# Designing a minibinder against a PTS EIIB type-2 domain

The target is a PTS EIIB type-2 domain-containing protein from Eubacteriales. Its site combines glycine-containing loops, whose backbone is open to hydrogen bonding, with hydrophobic side chains on the surrounding helices and loops.

Target sequence: MIMKKLKVIIACGSGAVTSTMCSGIVKEIAENNGISAEVTTCSIMEFESQHQSYDVKFTTMGYKFPEEEKYAMNIFPLITGLNAAACKEKIAQMLINAAQEK

Starting binder, 75 residues long: SLLNDPEVRRVLEELLREIEEAEKLPSKKEFDAALERIQMKYVRETKGMSDAKKEVILNRVLDAQYEAFRKKLNQ

The two are predicted to dock like this:
Amino acid sequence: MIMKKLKVIIACGSGAVTSTMCSGIVKEIAENNGISAEVTTCSIMEFESQHQSYDVKFTTMGYKFPEEEKYAMNIFPLITGLNAAACKEKIAQMLINAAQEK
Amino acid sequence: SLLNDPEVRRVLEELLREIEEAEKLPSKKEFDAALERIQMKYVRETKGMSDAKKEVILNRVLDAQYEAFRKKLNQ
């Protein structure tokens, strides 16, 4: 079976430190769960125009997703450390669910 | 209510003011950079606060960021 690569987008601003950290964490979670994922980071303005072509959508800023977006969540806890373990568990489950539906 | 706490009010009001000022920036790139700086300021200014205070401030900041973003899109 050929497993298609999940396309993941993260709106995390232009800061190299935060984008590298968030991207690295998401990639690690995907690898630990046997999921092939292509992770792209962008600004919130770029996110608005680009996110519809992605399978899974993460933000570190305020952004309201329409109700029908099943694979979208805020991951700012990765930056703050507040409930970061719970955030990572939710990210893992979302990646798993999205990969299964692909 | 935690919104009446002087520490919470001071930090929240400052962050909301900065978001409003960011909306006035002339370019979308400057707006993006300002929101990132404001977000990192949230992290610095709430360090040492209880989780409850951090959450109250964060929820209001996230809502304000989205509202400013929507207004910026219409420019």

Every statement about binding here rests on a prediction for the interface, with structures and outcomes alike computed rather than measured.

At the start, binder helix 2 meets the target's Gly13–Ser14–Gly15 loop, and helix 3 lies along the target loop from Met61 to Lys64. Both helices also reach target Met45 and Phe76. Each step mutates the incumbent, meaning the best binder so far, and is compared with it.

## Step 1

Q: What does Leu62Phe, in helix 3, do to binding?

A: It is predicted to boost binding and is carried forward. The leucine touches target Met61 and Gly62, while the phenylalanine keeps both and extends to Asn74 and Phe76. The larger ring probably covers this patch more fully and gives target Phe76 an aromatic partner.

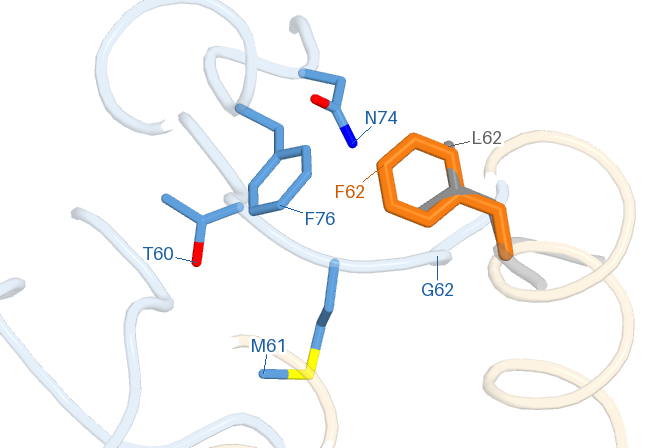
Leu62Phe is shown with the old side chain in gray, the new one in orange, and target Thr60, Met61, Gly62, Asn74 and Phe76 in blue. Dashes in these pictures mark polar contacts in a single prediction; the text counts only contacts that most of the models share.

## Step 2

Q: How does Tyr66Arg, a turn further along helix 3, fare?

A: It is expected to reduce affinity, so the incumbent stays. The tyrosine lies against target Gly62, Tyr63 and Lys64, and arginine gives up Tyr63. Losing that aromatic pairing may be the cost, along with placing a positive charge beside target Lys64.

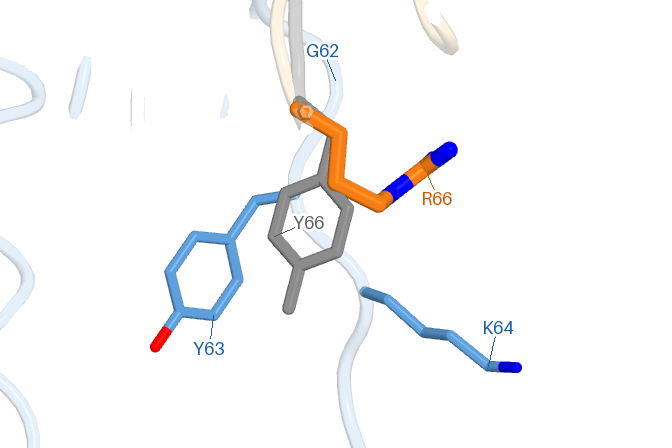
Tyr66Arg appears beside target Gly62, Tyr63 and Lys64.

## Step 3

Q: What follows from Leu58Phe/Phe62Leu/Tyr66Gln, all in helix 3?

A: The set is predicted to diminish binding sharply and is dropped. In the incumbent, these positions cover target Met61 to Lys64, Asn74 and Phe76. The mutant cannot be placed reliably on the target, so there are no new contacts to read. Removing the rings at 62 and 66 is a plausible cause, but no mutation can be singled out.

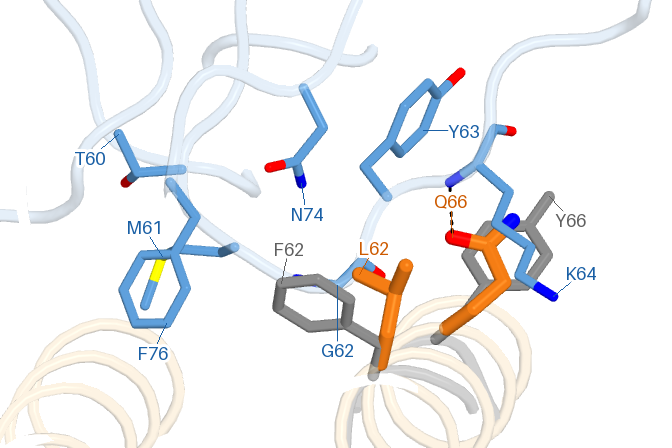
Phe62Leu/Tyr66Gln is drawn with target Thr60 to Lys64, Asn74 and Phe76.

## Step 4

Q: What is the effect of Gln39Asn in helix 2?

A: It is expected to enhance affinity and joins Phe62 in the incumbent. Both amides hydrogen-bond to the backbone of target Thr60 and touch Phe76, so the contacts do not explain the gain. Possibly the shorter asparagine gives up less flexibility to make the same bond.

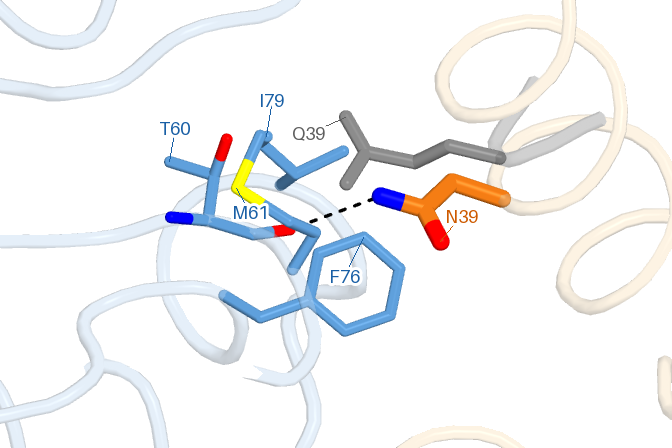
Gln39Asn is shown near target Thr60, Met61, Phe76 and Ile79.

## Step 5

Q: How does Glu36Asp, in helix 2, compare with the incumbent?

A: Predicted binding is about the same, and the mutation is not kept. Glutamate rests against target Gly13 and Ser14 and hydrogen-bonds to Ser14 and Gly15. The shorter aspartate retains only the bond to the Gly15 backbone. The contacts leave it unclear why this costs so little.

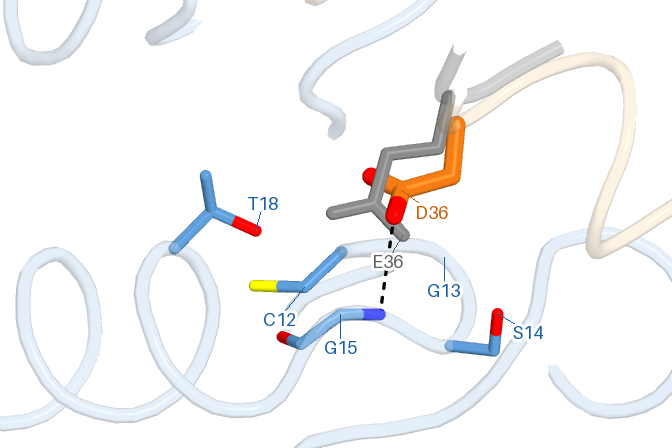
Glu36Asp appears with target Cys12 to Gly15 and Thr18.

## Step 6

Q: What happens with Asp32Ser/Glu36Asp/Val43Ile along helix 2?

A: The combination is predicted to boost binding and becomes the incumbent. Binder residue 32 leaves target Ser43 and Met45 to hydrogen-bond with the Gly13 backbone. Binder Asp36 now bonds to the backbone of target Gly13 and Ser14 and to the Ser14 side chain, and touches Val17. Binder Ile43 settles against target Phe76, which valine only grazed, and binder Met40 picks up target Val17.

Since Glu36Asp alone was neutral, the gain seems to need at least one companion. Serine may help the aspartate settle by removing a neighbouring negative charge, but the individual shares are unresolved.

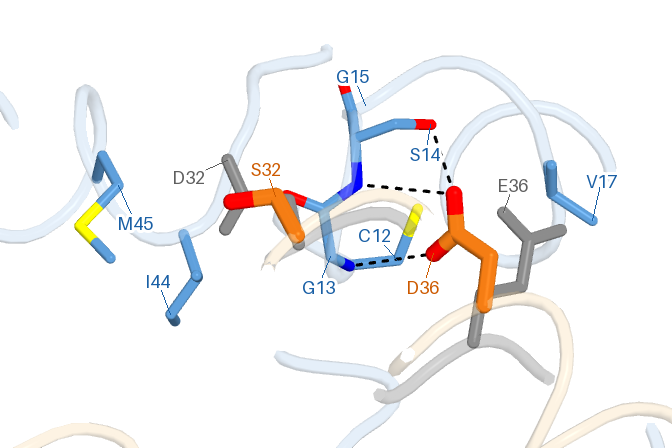
Asp32Ser/Glu36Asp is shown with target Cys12 to Gly15, Val17, Ile44 and Met45.

## Step 7

Q: What does Tyr66Trp do in helix 3?

A: It leaves expected affinity essentially unchanged, so tyrosine stays. Tryptophan keeps the contacts with target Tyr63 and Lys64, and its backbone hydrogen-bonds to that of Gly62. Either ring appears adequate for this surface.

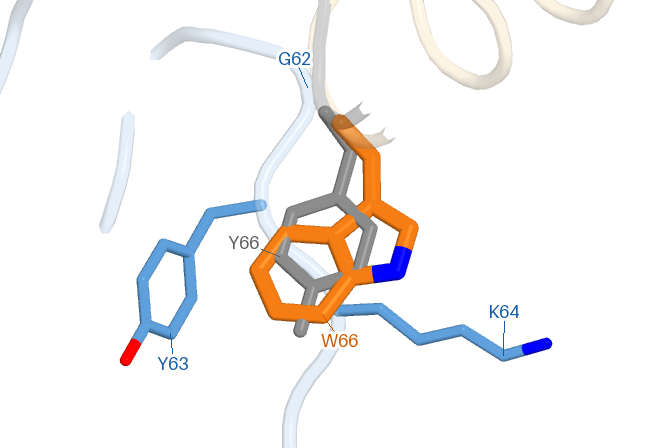
Tyr66Trp is drawn beside target Gly62, Tyr63 and Lys64.

## Step 8

Q: How does Ser32Asp/Asp51Glu/Phe62Leu, spanning both helices, fare?

A: It is expected to reduce affinity and is set aside. Binder residue 32 returns from target Gly13 to Ser43 and Met45, residue 62 loses target Asn74 and Phe76, and contacts with target Val17 lapse. Binder Glu51 adds a hydrogen bond to target Asn83. Step 1 makes the missing phenylalanine a likely contributor, though perhaps not the only one.

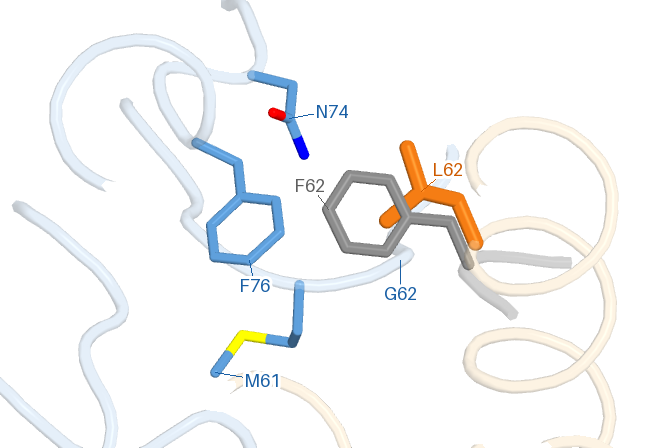
Phe62Leu appears with target Met61, Gly62, Asn74 and Phe76.

## Step 9

Q: What comes of Leu73Val, near the end of helix 3?

A: Binding is predicted to hold steady, and the incumbent remains. Leucine touches target Glu48, whereas valine touches Met45. One contact may simply make up for the other at this end of the interface.

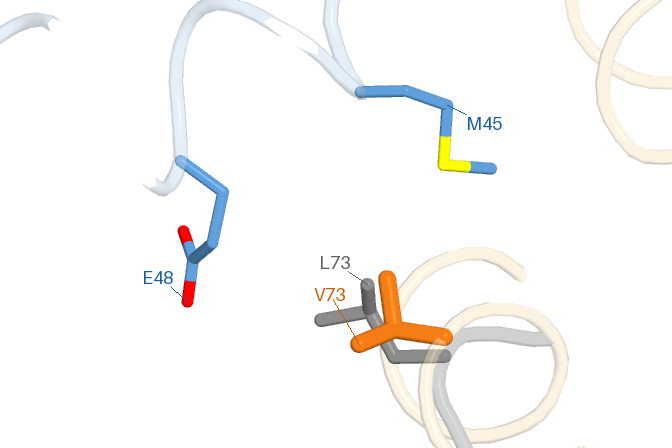
Leu73Val is shown with target Met45 and Glu48.

## Step 10

Q: How does Glu55His, early in helix 3, affect binding?

A: Expected affinity hardly moves, so glutamate stays. Histidine still leans on target Leu82 but lacks the hydrogen bond to Asn83. That bond seems to be worth little, as is common where water can take its place.

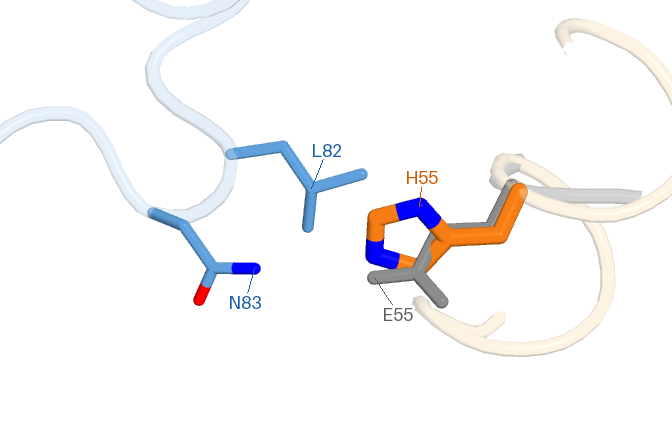
Glu55His is drawn near target Leu82 and Asn83.

## Step 11

Q: What is the result of Gln65Tyr in helix 3?

A: It is predicted to diminish binding greatly and is discarded. Glutamine hydrogen-bonds to the backbone of target Gly62, while tyrosine merely lies against Met61 and Gly62. Binder Ser32 also loses target Gly13, and binder Asp36 loses target Val17. The bulky ring may therefore both remove a polar anchor and unsettle helix 2.

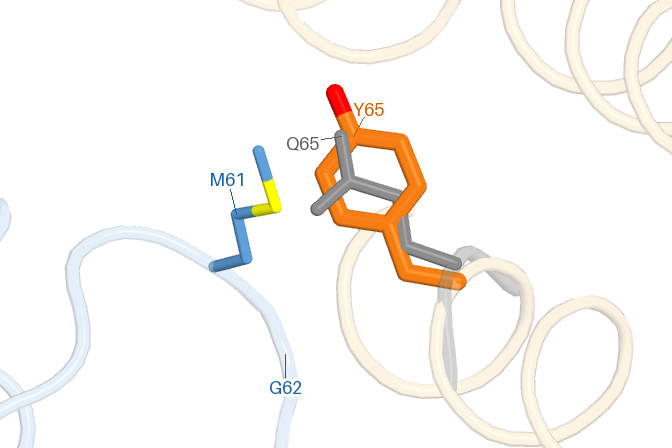
Gln65Tyr appears beside target Met61 and Gly62.

## Step 12

Q: What does Asp36Val do in helix 2?

A: Valine is expected to reduce affinity, so aspartate stays. The new side chain touches target Gly13 but cannot make aspartate's hydrogen bonds to Gly13 and Ser14, and binder Ser32 loses its hold on that loop too. The loop's backbone and serine hydroxyl probably need a polar partner.

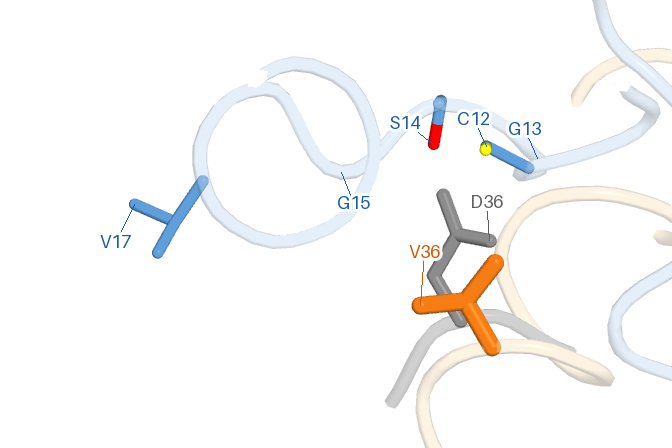
Asp36Val is shown with target Cys12 to Gly15 and Val17.

## Step 13

Q: How does Asp36Trp fare at the same position?

A: It is predicted to diminish binding and is not kept. Tryptophan contacts target Gly13 and Gly15, but the hydrogen bonds from binder residues 32 and 36 again disappear. Together with valine, this suggests that hydrophobic contact, small or large, does not replace a carboxylate here.

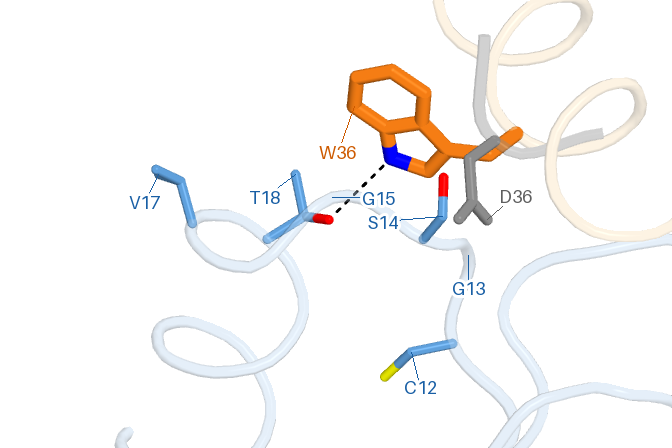
Asp36Trp is drawn with target Cys12 to Gly15, Val17 and Thr18.

## Step 14

Q: What follows from Ser32Val/Tyr66Phe/Lys72Gln, across both helices?

A: The set is expected to reduce affinity substantially, and the incumbent stands. Binder Val32 touches target Gly13, Ile44 and Met45 but has no hydroxyl to bond with Gly13, and binder Asp36 loses its own bond there. Binder Phe66 keeps target Tyr63 and Lys64. Target Met45, formerly against the lysine, is only brushed by binder Gln72 and loses binder Phe31. The losses at the loop and the methionine could both matter, but the mutations are not tested separately.

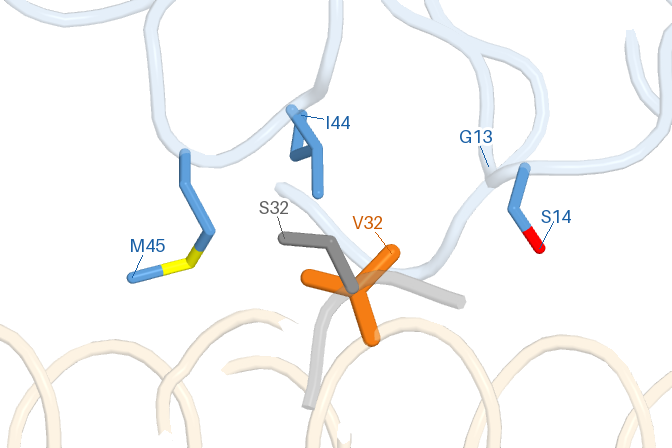
Ser32Val appears with target Gly13, Ser14, Ile44 and Met45.

## Step 15

Q: What is the effect of Phe31Leu in helix 2?

A: It is predicted to diminish binding severely, so phenylalanine stays. The ring rests on target Met45, whereas leucine finds no lasting contact with the target. Binder Ser32 also loses its bond to target Gly13, and contacts with target Val17 vanish. The ring may act as a prop that holds helix 2 in position.

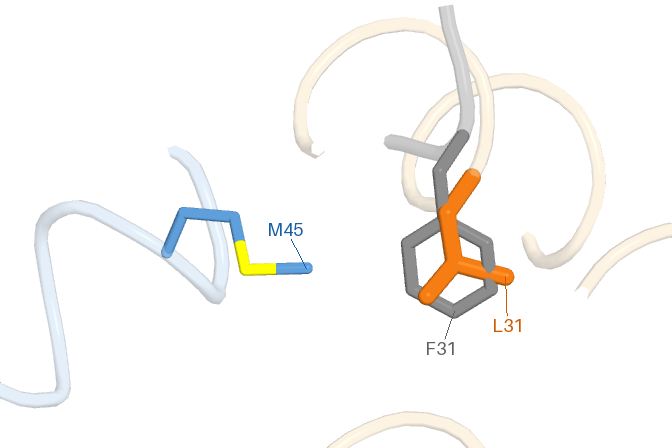
Phe31Leu is shown beside target Met45.

## Step 16

Q: How does Leu35Asn, a turn further along helix 2, compare?

A: Modelled binding is much the same, and leucine is retained. Both side chains touch target Met61. Because they are similar in size but differ in polarity, fit may count for more than hydrophobicity here.

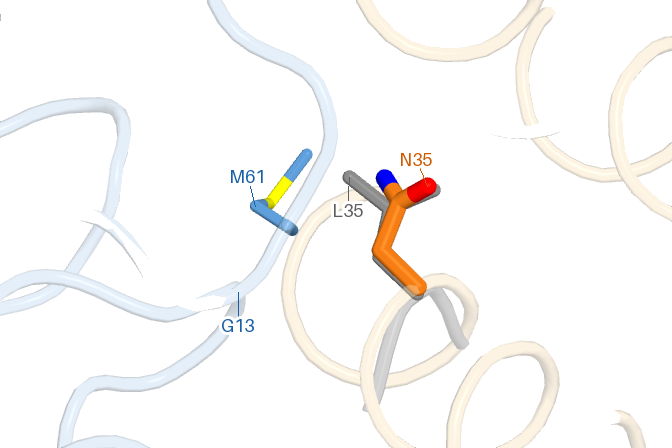
Leu35Asn is drawn with target Gly13 and Met61.

## Step 17

Q: What happens with Glu55Leu in helix 3?

A: Affinity is expected to stay level, and the incumbent is unchanged. Like histidine, leucine keeps the contact with target Leu82 and forgoes the bond to Asn83. This supports the inference that the bond is dispensable.

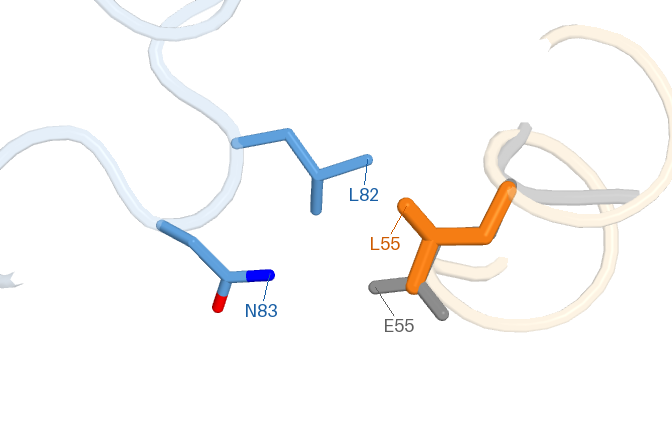
Glu55Leu appears near target Leu82 and Asn83.

## Step 18

Q: What does Gln65Arg do in helix 3?

A: It is expected to reduce affinity steeply and is dropped. Arginine touches target Met61 but, although a good hydrogen-bond donor, does not reproduce the bond to Gly62. Binder Ser32 and Asp36 also lose their bonds to target Gly13. As with tyrosine, a larger residue here seems to disturb the seating of the other helix.

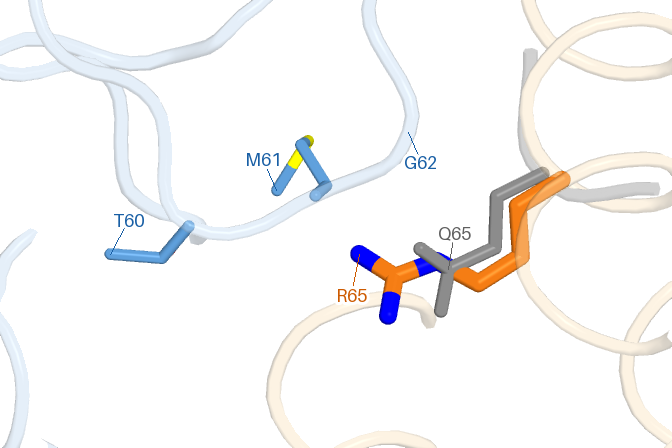
Gln65Arg is shown with target Thr60, Met61 and Gly62.

## The resulting design

The best design is the one from step 6, carrying Asp32Ser/Glu36Asp/Gln39Asn/Val43Ile/Leu62Phe. It is predicted to bind far better than the starting binder, and its interface is modelled with confidence.

Final sequence: SLLNDPEVRRVLEELLREIEEAEKLPSKKEFSAALDRINMKYIRETKGMSDAKKEVILNRVFDAQYEAFRKKLNQ

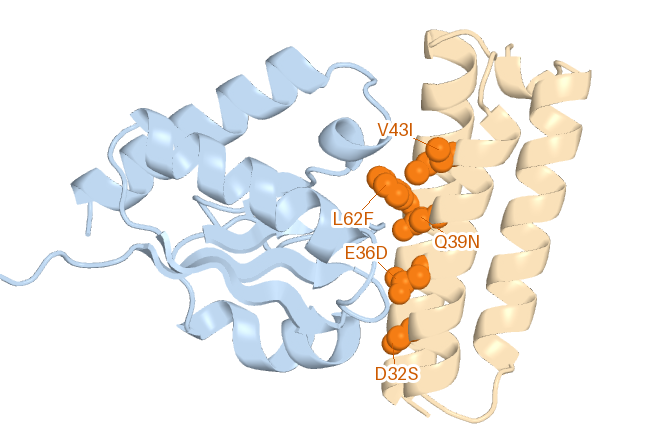
The whole final complex is shown with the target in pale blue, the binder in pale orange, and side chains that differ from the start as orange spheres.

## What this target wants

The predictions favor compact polar side chains where the target exposes its backbone. Binder Ser32 and Asp36 engage target Gly13 and Ser14, binder Asn39 bonds to target Thr60, and binder Gln65 bonds to target Gly62.

Around these, they favor aromatic rings: Phe31 against target Met45, Phe62 between target Met61 and Phe76, and tyrosine or tryptophan at 66 against target Tyr63 and Lys64. Binder Ile43 adds hydrophobic contact with target Phe76, though, like Ser32, it was never tested alone. Binder positions 35, 55 and 73 tolerate the substitutions tried.

The predictions argue against hydrophobic residues at binder position 36, larger residues at 65, arginine at 66, and leucine in place of the rings at 31 and 62. Several of the largest predicted losses come with broken hydrogen bonds to target Gly13, even when the mutation lies elsewhere, so that loop is worth checking after any change.